# Swapping side chains on a minibinder against an HxlR-type protein

A phenylalanine, with a tyrosine next to it, stands out in the site studied on this HTH hxlR-type domain-containing protein. The rest of the site includes charged helical residues, two strand valines and a loop with consecutive prolines. No experiment stands behind the structures or binding outcomes described here; all are computed predictions.

Target sequence: MTEGLQPGRVEPGARYDVFHTDCLARDMVDHVTSRWGIWVLIALRRNDLRFYELRESIQGISEKMLAQTLRVLVEDGLVWREVEPTTPPRVTYGLSEFGRDIGEPLTELFDRITRRLAPFDTA

Starting minibinder, 76 residues: NPFLSEAELLEYRTKAMLRADFGDLAEEIFEAYEEYRDDPDRFREFLDRFAAEHPGIDREALYDWGDYIMYALDLQ

The binder began with helix 3 against target Ser62, Glu63 and Lys64, and helix 4 across target Phe51, Tyr52, Pro88 and Pro89. Every swap was made in the binder, and each step was built on and compared with the template, the best design up to that point.

## Step 1

Tyr63 to Leu with Gln76 to Ile was predicted to be a strongly affinity-enhancing change. Binder residue 63 lay against target Tyr52 in both forms. At the binder's C-terminus, Gln76 had lacked a lasting partner, whereas Ile76 nestled against target Phe51 and Ala67 and hydrogen-bonded through its backbone to target Arg81. Binder Asp67 also gained a hydrogen bond to the backbone of target Phe51, while binder Tyr71 left that ring. Covering a nonpolar patch with isoleucine seemed a plausible benefit, though neither swap was isolated. Both entered the template.

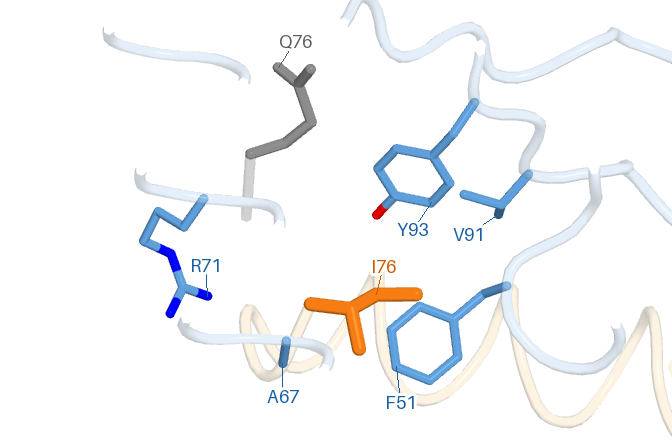
Gln76 to Ile near target Phe51, Ala67 and Val91, with the old binder laid onto the new pose, the old side chain gray, the new one orange and target residues blue. Throughout, dashed lines are the polar contacts of just the one model drawn; the text follows the consensus of the predictions, so the two can differ.

## Step 2

When the binder took on Pro40 to Arg and Tyr71 to Val, its predicted engagement was impaired. In helix 3, Pro40 had rested against target Glu63 and Lys64; Arg40 kept only the former and brought its positive charge near target Arg71. In helix 4, Val71 still met target Arg81 and Val91 but lost the tyrosine's reach to Val83. Repulsion and reduced coverage could each have contributed. The template stood.

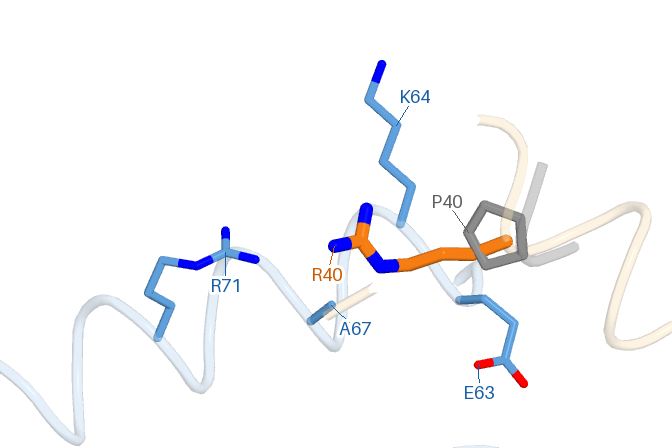
Pro40 to Arg beside target Glu63, Lys64, Ala67 and Arg71.

## Step 3

On a quick pass, Asn1 to Gln with Ala61 to Glu seemed to help predicted binding. Binder residue 1 stayed off the interface, and Glu61 in helix 4 touched target Pro88 as alanine had. Elsewhere, binder Arg44 gained a salt bridge to target Glu56, and binder Glu60 eased away from target Arg50. An added acid may have suited the neighborhood of target Arg90, although no direct pairing appeared. Both swaps were carried forward.

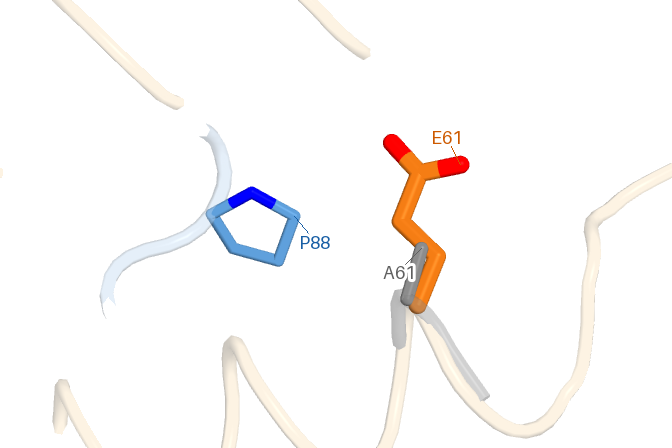
Ala61 to Glu next to target Pro88.

## Step 4

Trp65 to Ala with Tyr71 to Glu was computed to be a strongly affinity-reducing change. Binder Trp65 had covered target Pro88 and Pro89, and binder Tyr71 had lain across target Arg81, Val83 and Val91. The variant could not be placed reliably on the target, so its contacts were unknown. Removing both rings presumably stripped helix 4 of much of its nonpolar grip. Neither swap was kept.

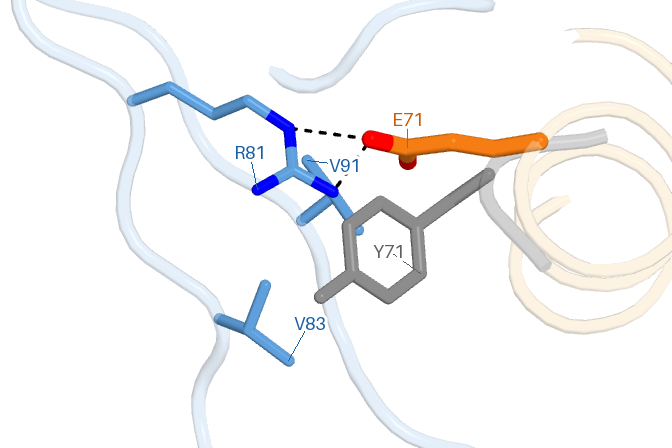
Tyr71 to Glu, shown with target Arg81, Val83 and Val91.

## Step 5

With Trp65 to Tyr and Asp74 to Tyr, the binder's modelled engagement was severely impaired. The smaller Tyr65 reached target Pro88 but no longer Pro89. In the binder's tail, Asp74 had grazed target Arg71, and Tyr74 found no stable partner. Prolines stack well on aromatic faces, so tryptophan's broader ring may have mattered, but the tail swap could have shared the cost. The template was unchanged.

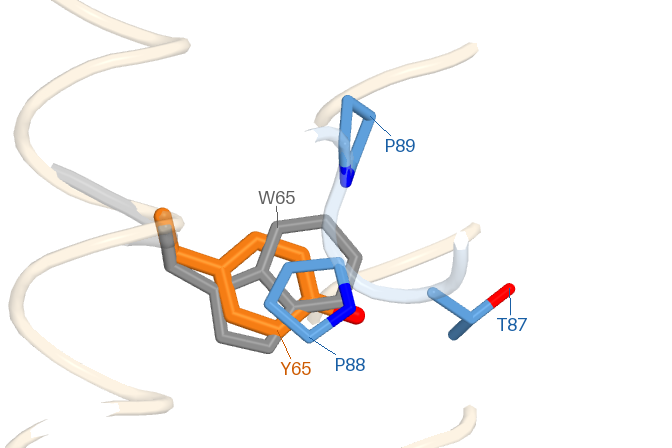
Trp65 to Tyr by target Thr87, Pro88 and Pro89.

## Step 6

Leu63 to Tyr with Ile76 to Gln appeared to hurt predicted binding badly. Restoring these starting residues left position 63 against target Tyr52 but released the terminus from target Phe51, Ala67 and Val91, along with its backbone hydrogen bond to target Arg81. Binder Met70 also came off target Phe51. This mirrored step 1, again without separating the two positions. The template retained Leu63 and Ile76.

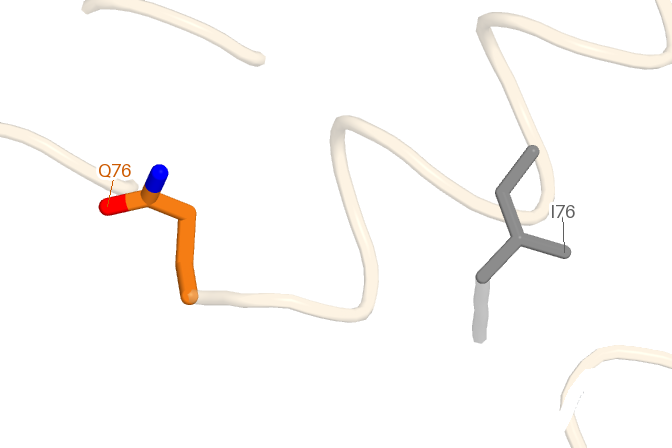
Ile76 to Gln, with the old binder laid onto the new pose and no target residue near enough to draw.

## Step 7

The variant carrying Asp41 to Ser and Glu61 to Val showed a large reduction in predicted affinity. Binder Asp41 had sat against target Ser62 and Glu63 and hydrogen-bonded to the backbone of Glu63 and Lys64; serine only skimmed that spot. Val61 still met target Pro88, while binder Arg44 lost its salt bridge to target Glu56. A carboxylate suits the exposed amides at the start of a helix, so losing that cap was a likely contributor. Both swaps were dropped.

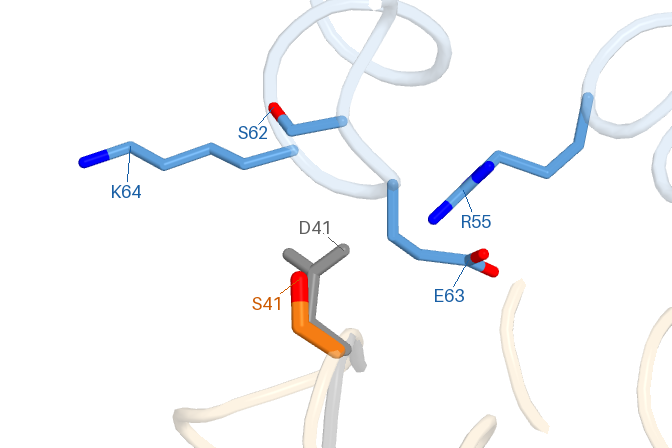
Asp41 to Ser near target Arg55, Ser62, Glu63 and Lys64.

## Step 8

Once the binder took on Asp74 to Gly, its expected engagement was enhanced. Residue 74 only brushed target Arg71 before and after, but binder Leu75 now hydrogen-bonded through its backbone to that arginine. Glycine allows backbone angles that other residues resist, which may have let the tail settle more comfortably. Gly74 joined the template.

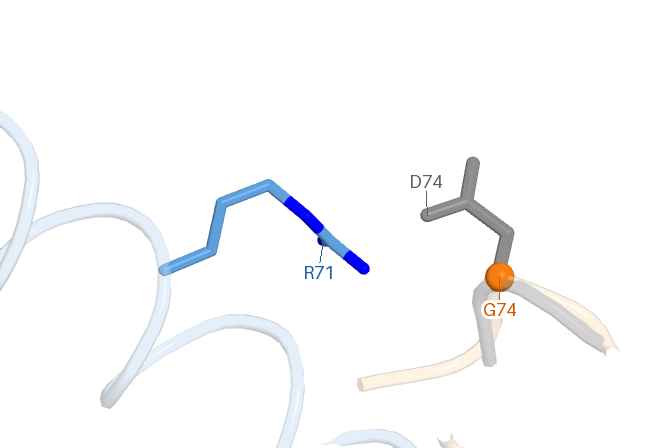
Asp74 to Gly alongside target Arg71.

## Step 9

At first look, Arg13 to Val seemed to hurt computed binding. Neither side chain at this helix 1 position held on to the target, so the contacts offered no explanation. Valine's poorer fit to helical backbones was one possibility. The template kept Arg13.

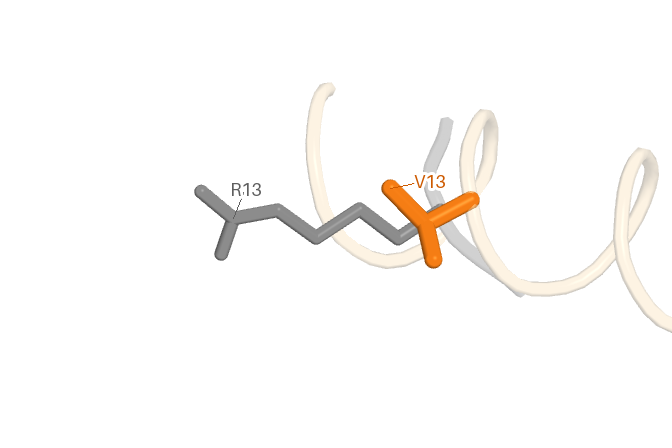
Arg13 to Val, with no target residue within drawing range.

## Step 10

Ala16 to Glu with Asp21 to Gly was predicted to be an affinity-reducing change. Both positions lay in helix 1, off the interface in either form. Even so, binder Asp41 lost its hydrogen bond to the backbone of target Lys64, and binder Ile76 slipped off target Val91. A disturbance in the binder's fold may have spread to its binding face. The pair was set aside.

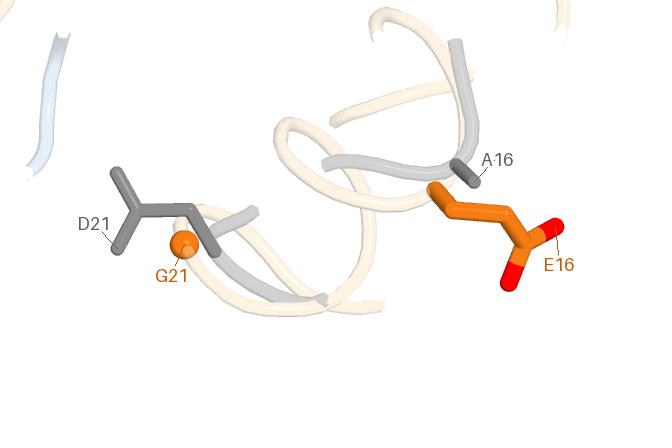
Ala16 to Glu and Asp21 to Gly, with no target residue close enough to show.

## Step 11

With Phe50 to Leu in the binder, modelled engagement was impaired. This helix 3 position made no lasting contact with the target as either residue, yet binder Ile76 again parted from target Val91. The ring may have supported the binder's own helical packing, an indirect effect that the contacts could not establish. Phe50 stayed.

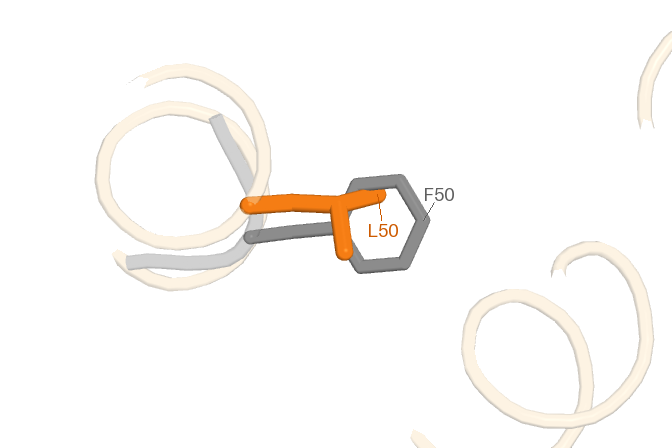
Phe50 to Leu, with no target residue near enough to appear.

## Step 12

Leu4 to Arg with Leu10 to Lys looked harmful to predicted binding. These positions, in the opening loop and helix 1, engaged the target neither before nor after. At the other end of the chain, binder Leu75 lost its backbone hydrogen bond to target Arg71, and binder Ile76 lost target Val91. Replacing leucines with charges perhaps loosened the fold that positioned the tail. Neither swap went forward.

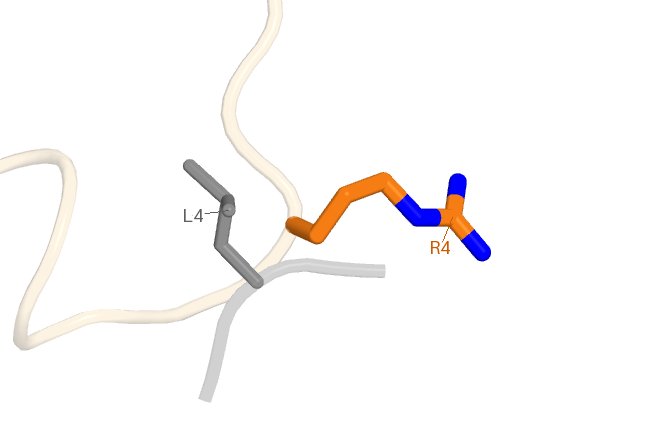
Leu4 to Arg, with no target residue in drawing distance.

## Step 13

Ala16 to Glu alone was computed to be an essentially affinity-neutral change. The helix 1 residue remained without a target partner. By comparison, the loss in step 10 probably came from Asp21 to Gly, or from the combination, consistent with glycine's tendency to weaken helices. The template kept Ala16.

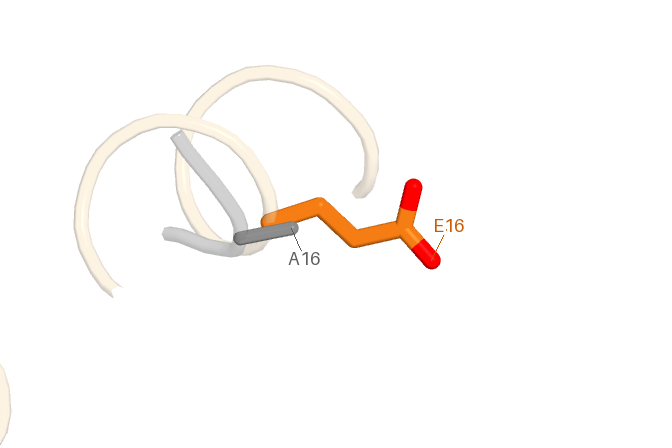
Ala16 to Glu, with no target residue close enough to draw.

## Step 14

When the binder took on Arg44 to Tyr and Asp64 to His, its predicted engagement was greatly impaired. Binder Arg44 had formed a salt bridge with target Glu63, and binder Asp64 had paired with target Arg50 and Arg90. Both replacements found surfaces to lean on: Tyr44 met target Phe51 and Glu63, and His64 met target Arg50, Tyr52, Pro88 and Arg90. The salt bridges were gone, however, and binder Asp41 now sat near the like charge of target Glu63. Broader contact apparently could not replace charge pairing. The template stood.

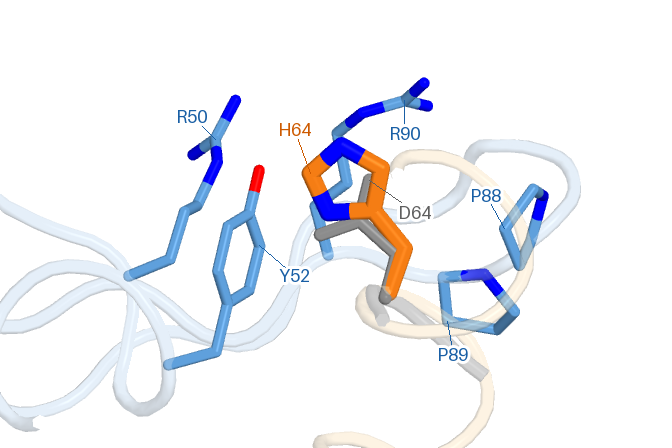
Asp64 to His among target Arg50, Tyr52, Pro88, Pro89 and Arg90.

## Step 15

A quick reading of Asp41 to Glu suggested that it hurt predicted binding. The longer acid gained a salt bridge to target Arg55 and kept its hydrogen bond to the backbone of target Glu63, but lost the one to Lys64. Binder Asp64 and Ile76 also gave up close packing with target Arg50 and Val91, respectively. Together with step 7, this implied that aspartate's reach mattered as well as its charge. Asp41 remained.

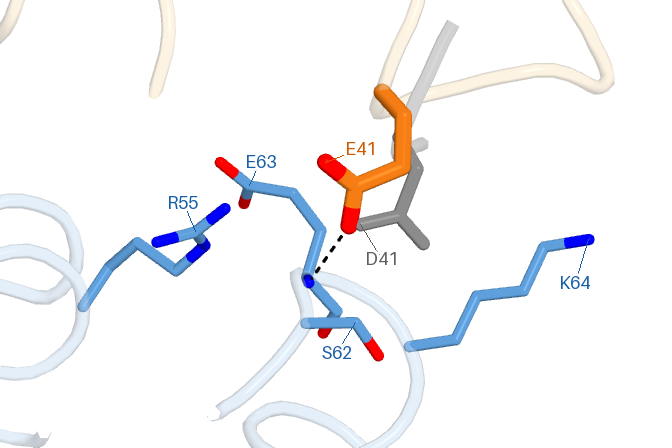
Asp41 to Glu beside target Arg55, Ser62, Glu63 and Lys64.

## Step 16

Met17 to Phe with Glu60 to Gln was modelled as a strongly affinity-reducing change. In helix 1, Met17 had lightly touched target Pro89, which Phe17 did not hold. In helix 4, Glu60 had skirted target Arg50 and Tyr52, whereas Gln60 hydrogen-bonded to that tyrosine. Binder Asp64 lost its packing against target Arg50. These modest shifts hardly explained so large a loss; extra bulk in the fold or less negative charge may have contributed. Both swaps were discarded.

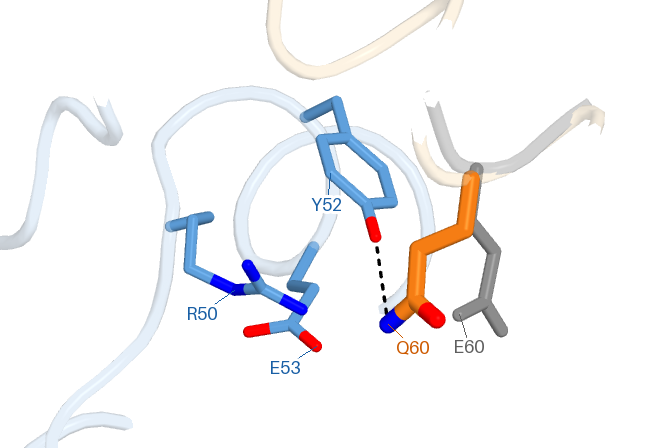
Glu60 to Gln near target Arg50, Tyr52 and Glu53.

## Step 17

With Tyr33 to Met, the binder's expected engagement was enhanced. This helix 2 position had no persistent target contact either way, and the only interface change was the loss of a salt bridge between binder Arg59 and target Glu56. The contacts did not account for the gain, though flexible methionine may have fitted better within the binder. Met33 entered the template.

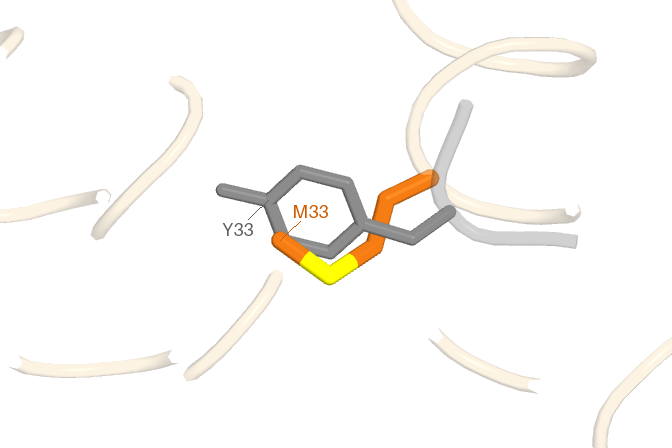
Tyr33 to Met, with no target residue near enough to show.

## Step 18

Arg44 to Phe with Ile76 to Leu seemed to hurt computed binding. Phe44 still lay against target Glu63 but could not form a salt bridge, and binder Asp41 again came near that like charge. Leu76 kept target Phe51, Ala67 and the backbone hydrogen bond to Arg81, but both it and binder Tyr71 lost target Val91. Either the missing charge or the altered branching could have been responsible. Neither swap was adopted.

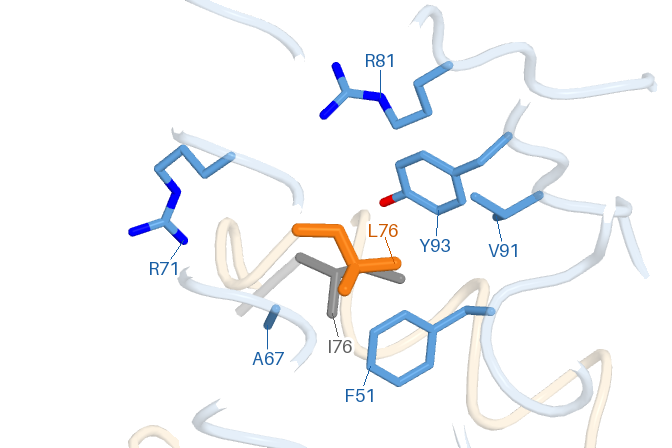
Ile76 to Leu amid target Phe51, Ala67, Arg71, Arg81, Val91 and Tyr93.

## The final design

The best design came from step 17 and carried Asn1 to Gln, Tyr33 to Met, Ala61 to Glu, Tyr63 to Leu, Asp74 to Gly and Gln76 to Ile. It was predicted to bind far better than the start, with a confidently modelled interface.

Final sequence: QPFLSEAELLEYRTKAMLRADFGDLAEEIFEAMEEYRDDPDRFREFLDRFAAEHPGIDREELLDWGDYIMYALGLI

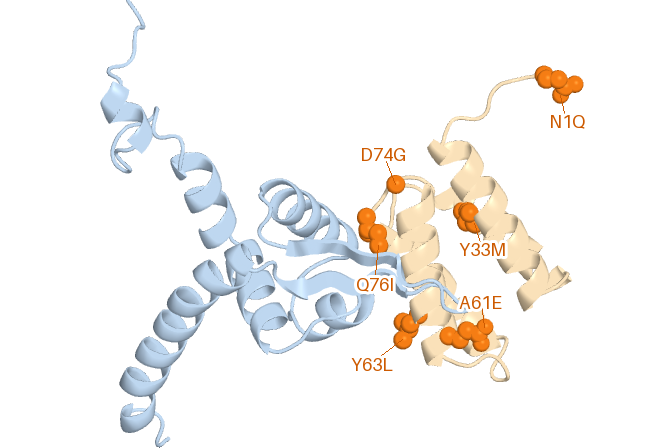
The whole final complex, with the target pale blue, the binder pale orange and side chains that differ from the start as orange spheres.

## What the predictions favored

The predictions favored nonpolar coverage from helix 4 and the tail. Binder Trp65 spread a broad ring over target Pro88 and Pro89, and binder Tyr71 spanned target Arg81, Val83 and Val91. Binder Ile76, introduced together with Leu63, supplied a branched hydrophobe for target Phe51, Ala67 and Val91, with a flexible Gly74 shortly before it. Binder Asp67, Tyr68 and Met70 also lined the interface but were never varied.

Around that surface, the favored designs had closely matched polar groups: a short acid at binder position 41 for the backbone of target Glu63 and Lys64, arginine at 44 for target Glu63, and aspartate at 64 for target Arg50 and Arg90.

The predictions argued against shrinking the interface aromatics, trading salt bridges for rings, lengthening binder Asp41 or placing positive charge near target Arg71, although most of that evidence came from paired swaps. Away from the interface, they favored Met33 in the binder and keeping its Arg13 and Phe50, probably because these helped hold the binding face in shape.